Shaping a Minibinder for a Tail Fiber Assembly Protein

The target, a tail fiber assembly protein from Enterobacterales: MTNYIYSANNNAFFPTSFIDAYSDFNLSDAVEVDDSVYLEFITPPVGKIRIAGGDGFPAWGDIPPLTKEQLVEQAGTKKQCLMAEATVSMAPLQDADDIGEATDEELAQLKAWKKYRVMLNRVDTSLGADAVWPTPPA

The starting binder, 72 residues long: MSLKEMEEIVKEELKKTVRLFLDFDKLITIVAASVNDSDYREFAEELLEIMKILFSIARILQSMLERVRREQ

The binder meets the target with two helices and their connecting loop. One end of the site offers the aromatic side chains of target Phe14, Phe18, Tyr22 and Phe25, with acidic Asp20 nearby. The other runs along target Ile42, Thr43, Pro44 and Val46 toward Arg50 and Ile63. All structures and outcomes here are computed predictions, untested by experiment.

The first swap is R69L, in the second helix, where binder Arg69 forms a salt bridge with target Asp20. The predicted outcome for binding is a decline. The variant cannot be placed reliably on the target. Leucine has no way to pair with a carboxylate, which may explain the loss.

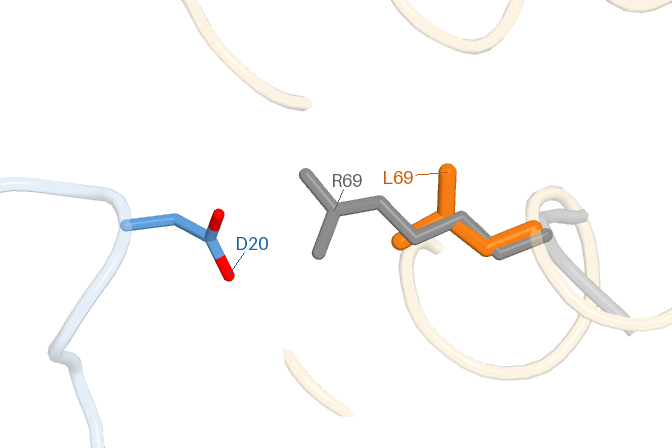
R69L beside target Asp20, with the variant laid onto the earlier pose, the old side chain gray, the new one orange and the target blue. Only one of the repeated predictions is pictured each time, with dashes for its possible hydrogen bonds; the text counts only contacts that most of the models share.

The next step combines A58Y and Q62M in the same helix. Binder Ala58 rests against target Phe18, and Gln62 hydrogen-bonds to target Asp20. This variant is predicted to bind worse. Its placement is uncertain, so crowding by tyrosine and loss of the hydrogen bond are both only possibilities.

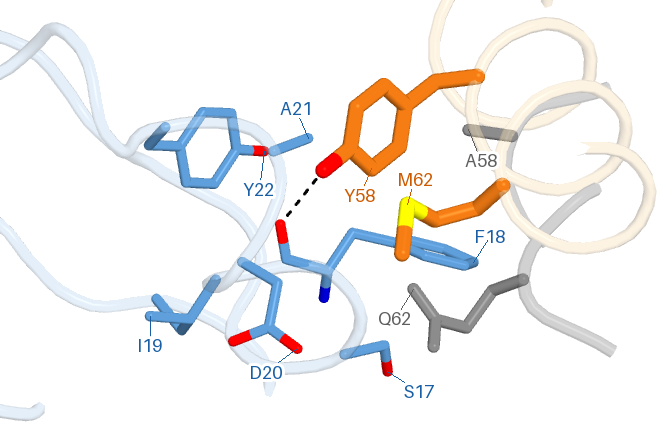
A58Y and Q62M beside target residues Ser17 through Tyr22.

In the connecting loop, D37G replaces an aspartate that lies against target Val46. As I read the prediction, this is a loss for binding. No dependable binding arrangement emerges. Glycine removes the side chain and may loosen the loop.

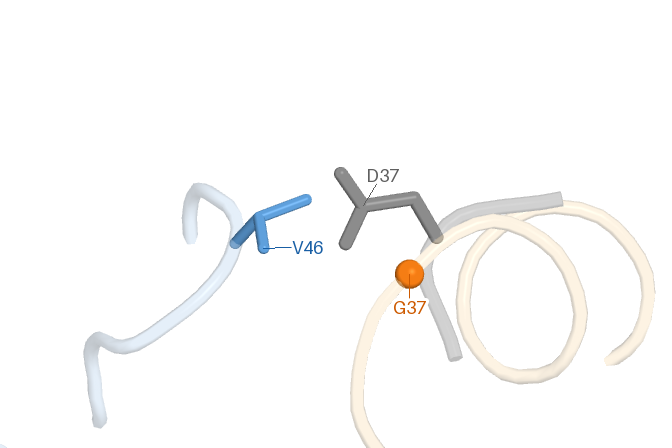
D37G beside target Val46.

A33R changes a first-helix alanine that contacts target Ile63. With this swap, predicted affinity rises, and the variant becomes the best design so far. Arg33 only grazes target Ile49 and Ile63, while binder Arg41 now meets target Val46 and Met51 meets target Ile42. The benefit may be indirect, since the arginine itself touches so little.

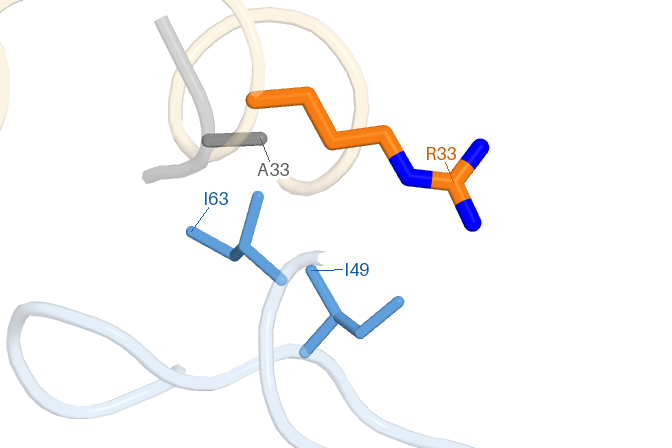
A33R near target Ile49 and Ile63.

D25Q, also in the first helix, replaces an aspartate that forms a salt bridge with target Arg50. In predicted binding, the variant outperforms the best design so far and succeeds it. Gln25 lies against target Ala12, Phe13 and Ile42 and hydrogen-bonds to the Phe13 backbone, while binder Phe21 gains target Pro15. A longer, neutral amide probably suits this largely nonpolar spot better than a charge does.

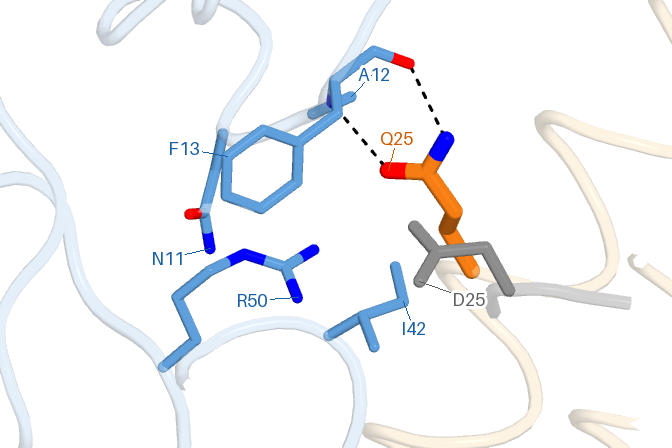
D25Q among target Ala12, Phe13, Ile42 and Arg50.

V18F and Q62K come together. Binder Val18 sits against target Phe18, Ala21 and Tyr22, and Gln62 now leans on target Phe18. The computed result is a decline in binding. The new ring adds target Phe14, Pro15 and Phe25, and Lys62 forms a salt bridge with target Asp20, but binder Phe55 loses target Tyr4. The ring may push its neighbors out of place, though either swap could be responsible.

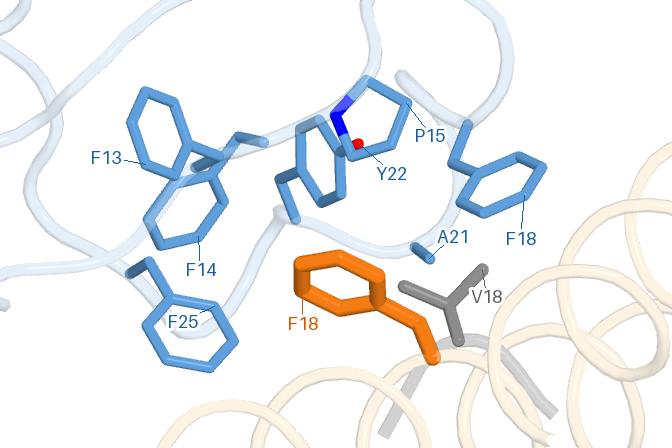
V18F among target Phe14, Pro15, Phe18, Ala21, Tyr22 and Phe25.

R69Y replaces the arginine paired with target Asp20. The variant is expected to bind worse. Tyr69 finds no lasting partner, although binder Phe21 gains target Tyr38. As with leucine, losing the charge pair is a plausible cause.

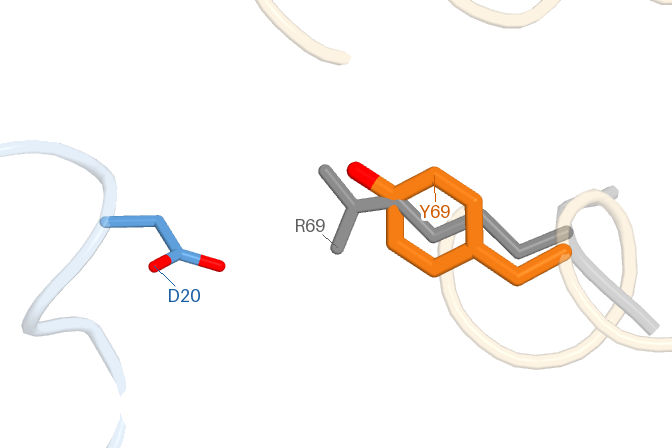
R69Y near target Asp20.

R33S shortens the arginine that brushes target Ile49 and Ile63. I take this to be a non-event for predicted binding, and Arg33 stays. Ser33 contacts target Ile63, and binder Tyr40 gains target Thr43. The earlier gain apparently needs neither arginine's length nor its charge.

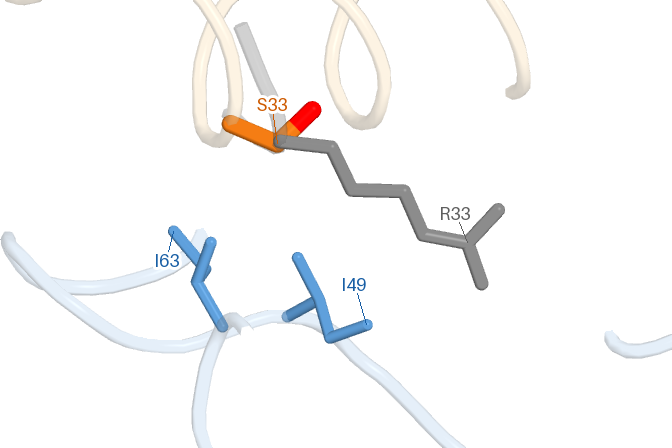
R33S near target Ile49 and Ile63.

A58G removes the methyl group that rests on target Phe18. Predicted affinity rises, and the swap is kept. Gly58 hardly meets that ring, but binder Phe21 engages target Tyr4 and Tyr38 and Leu14 reaches target Asp20, while Gln25 loses target Ala12. Glycine usually destabilizes a helix, yet here the extra room may let the binder settle better, consistent with the decline when tyrosine was present.

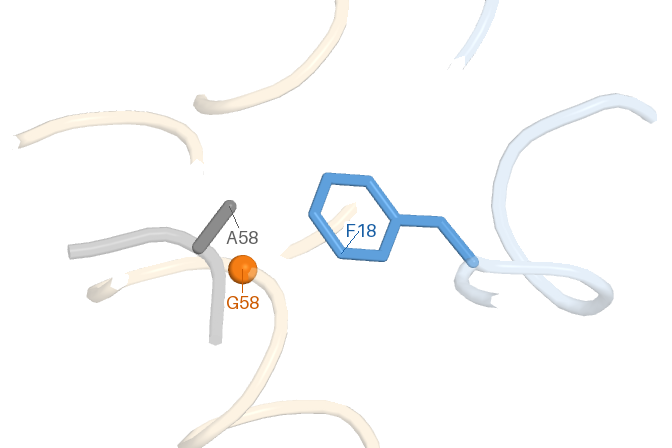
A58G beside target Phe18.

A32K, D37E and R69H are made at once. Binder Ala32 skims target Pro44, Asp37 contacts target Val46, and Arg69 pairs with target Asp20. Predicted binding parallels that of the best design so far, which stands. Lys32 lies along target Pro44 and Ile63 and hydrogen-bonds to the Pro45 backbone. Glu37 keeps the Val46 contact, while His69 only brushes Asp20. Gains may offset a lost salt bridge, or histidine may be an adequate substitute.

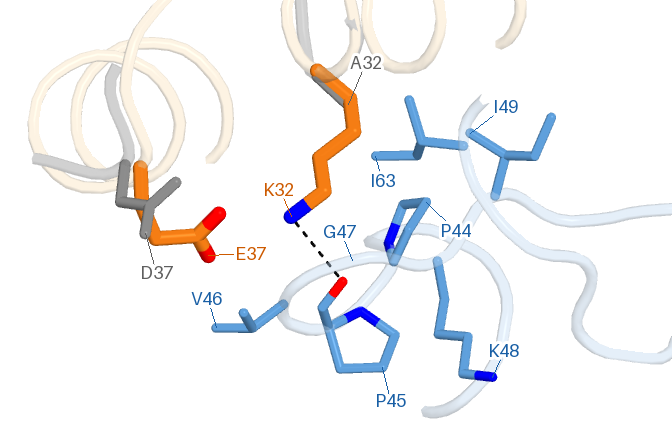
A32K and D37E near target Pro44, Pro45, Val46 and Ile63, with the old binder laid onto the new pose.

The next step joins F21V, R59A and Q62Y. Binder Phe21, in the first helix, contacts target Tyr4, Pro15 and Tyr38. Arg59 and Gln62 both touch target Phe18, and Gln62 hydrogen-bonds to target Asp20 and the nearby backbone. The predicted outcome is a steep decline. Val21 merely grazes target Phe13, and Ala59 scarcely reaches Phe18. Tyr62 contacts Ser17 and Phe18 and still bonds to Asp20, but loses the backbone bonds. Removing the ring at position 21 is a likely cause, though it is not isolated.

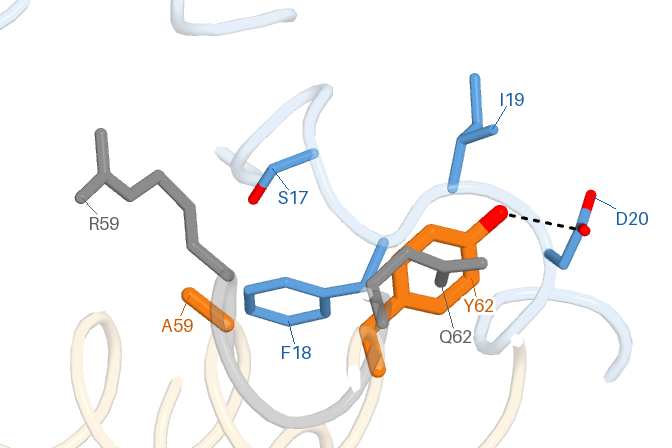
Q62Y and R59A beside target Ser17, Phe18, Ile19 and Asp20.

V18T, F21K and L65E alter three nonpolar contacts: binder Val18 with target Phe18, Ala21 and Tyr22, Phe21 with target Tyr4, Pro15 and Tyr38, and Leu65 with target Asp20. The variant is predicted to bind far worse. Its position on the target is unresolved. Polar groups may be costly to bury among these rings, and Glu65 could repel Asp20.

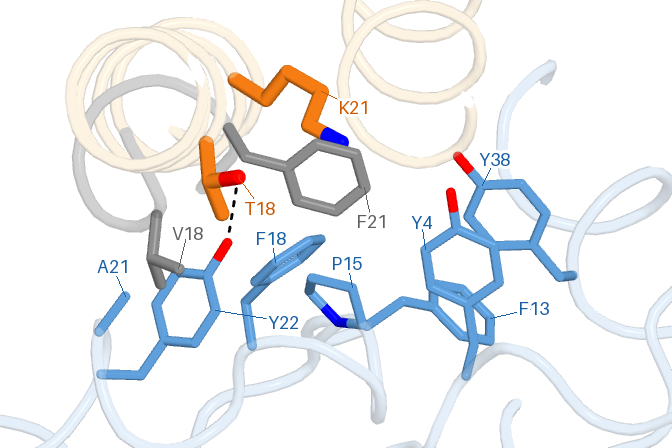
V18T and F21K among target Tyr4, Pro15, Phe18, Tyr22 and Tyr38.

F55I replaces a second-helix ring that touches target Asn3, Tyr4, Pro15 and Phe18. To my eye, predicted binding is essentially unchanged, and Phe55 is retained. Ile55 keeps Tyr4 and Phe18. Binder Gln25 gains a hydrogen bond to target Arg50, while Leu48 loses target Ile42 and Thr43, so the shifts may cancel.

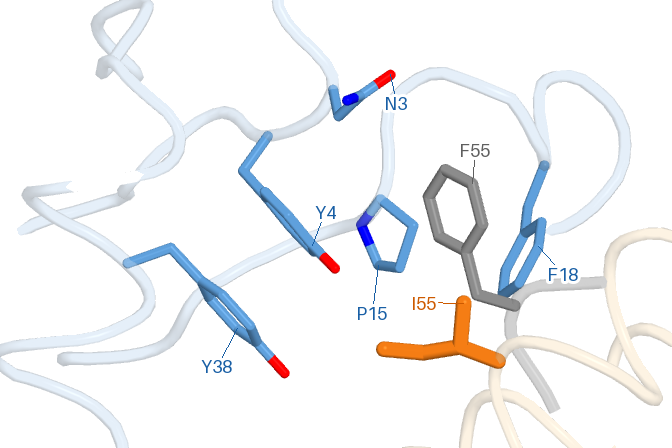
F55I among target Asn3, Tyr4, Pro15, Phe18 and Tyr38.

F55Q puts an amide in place of that same ring. Predicted affinity holds steady, and the swap is not kept. Gln55 contacts target Tyr4 and Phe18 and hydrogen-bonds to Tyr4 and Tyr38. Because tyrosines offer both rings and hydroxyl groups, this spot seems able to accept either chemistry.

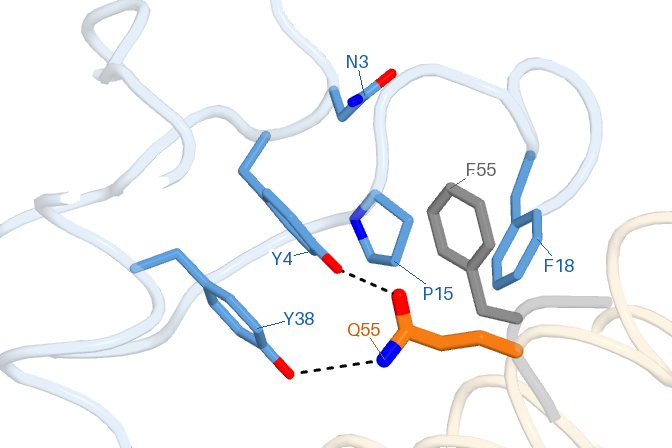
F55Q among target Asn3, Tyr4, Pro15, Phe18 and Tyr38.

V18A and R59E change the valine against target Phe18, Ala21 and Tyr22 and the arginine against target Phe18. The variant's predicted binding surpasses the best design so far, and both swaps carry forward. Ala18 keeps Phe18 and Tyr22, while Glu59 lightly touches Ser17 and Phe18. Binder Gln62 shifts from target Phe18 to Ile19. A smaller residue 18 may fit the aromatic cluster more easily, but the credit cannot be divided.

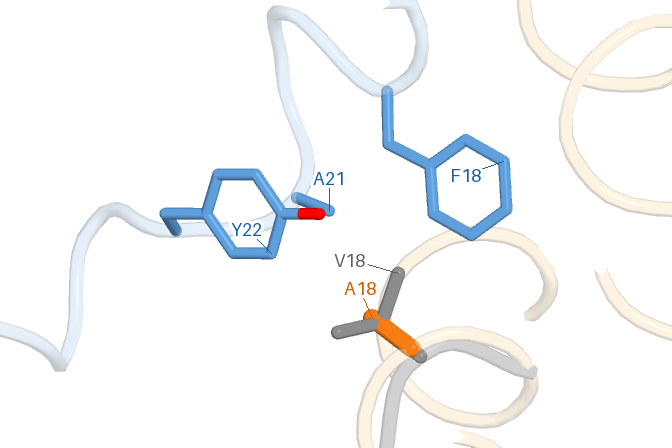
V18A beside target Phe18, Ala21 and Tyr22.

E59Y replaces the glutamate at the fringe of target Ser17 and Phe18. The computed outcome is no real change in binding, so Glu59 remains. Tyr59 rests on Ser17. A negative charge does not appear necessary here.

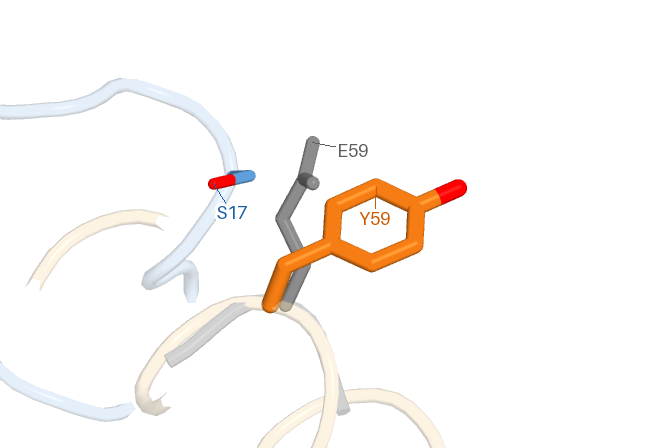
E59Y beside target Ser17.

A44I, L48A and I53E all fall in the second helix. Binder Ala44 grazes target Thr43, Leu48 contacts target Ile42, and Ile53 has no regular partner. The variant is predicted to bind better and is adopted. Ile44 covers target Thr43 and Pro44, Ala48 skims Ile42 and Thr43, and Glu53 stays out of contact. Binder Gln25 and the Ala18 backbone gain hydrogen bonds to target Arg50 and Tyr22, respectively, while Lys15 loses target Ala21 and Ser23. Moving bulk one helical turn may improve the fit, though no swap is tested alone.

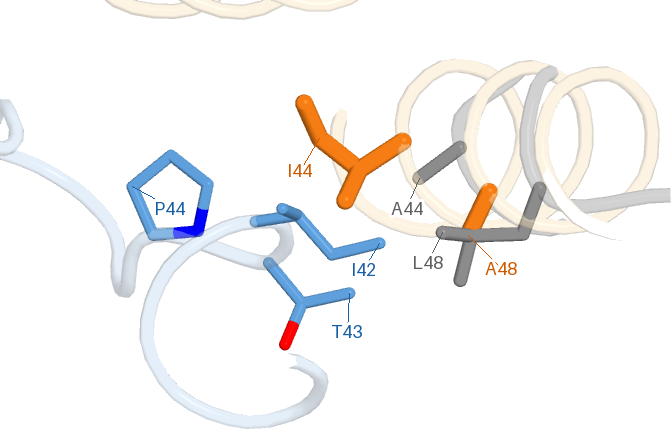
A44I and L48A beside target Ile42, Thr43 and Pro44.

F21S and L54W change the ring against target Tyr4, Pro15 and Tyr38 and a second-helix leucine that brushes target Phe18. I read the prediction as a large loss for binding, and neither swap is kept. Ser21 hydrogen-bonds to target Tyr22 but abandons the ring's partners, and Trp54 makes no persistent contact. Every variant lacking Phe21 fares far worse, which suggests the ring matters, although each carries other swaps.

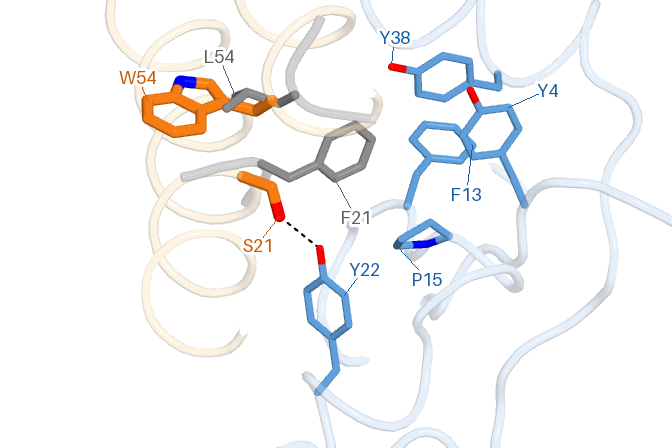
F21S and L54W near target Tyr4, Phe13, Pro15, Tyr22 and Tyr38.

The best design overall carries V18A, D25Q, A33R, A44I, L48A, I53E, A58G and R59E. It is predicted to bind far better than the start, with a confidently modelled interface.

Its sequence is: MSLKEMEEIVKEELKKTARLFLDFQKLITIVARSVNDSDYREFIEELAEIMKELFSIGEILQSMLERVRREQ

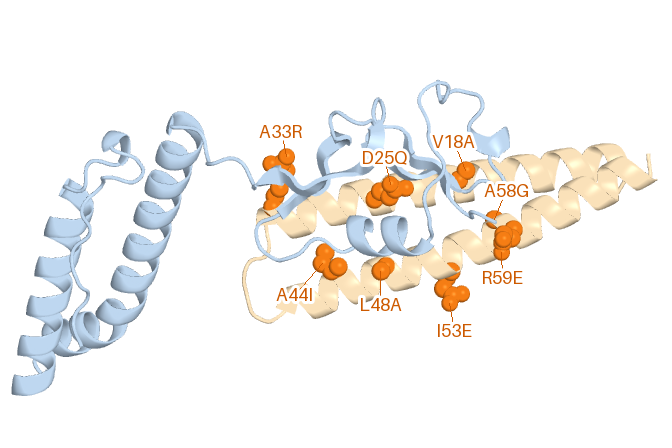
The final complex, with the target pale blue, the binder pale orange and side chains that differ from the start shown as orange spheres.

For this target, the predictions favor a close nonpolar fit supported by hydrogen bonds. Binder position 21 appears to need its aromatic ring against target Tyr4, Pro15 and Tyr38, and position 25 prefers glutamine, which bonds to the target's Phe13 backbone and Arg50. Small residues are favored at binder 58 and, less certainly, 18, beside target Phe18, with Leu14 and Leu22 covering the surrounding cluster. Binder Ile28, Tyr40, Ile44 and Met51 supply nonpolar surface along target Ile42 to Val46. Position 33 does better with arginine or serine than alanine, while 55 and 59 tolerate varied chemistry.

The predictions argue against glycine at binder 37 and leucine or tyrosine at 69. More tentatively, because these swaps came in groups, they discourage large rings at 18 and 58, replacing Gln62, and giving up Phe21 for a small or charged side chain.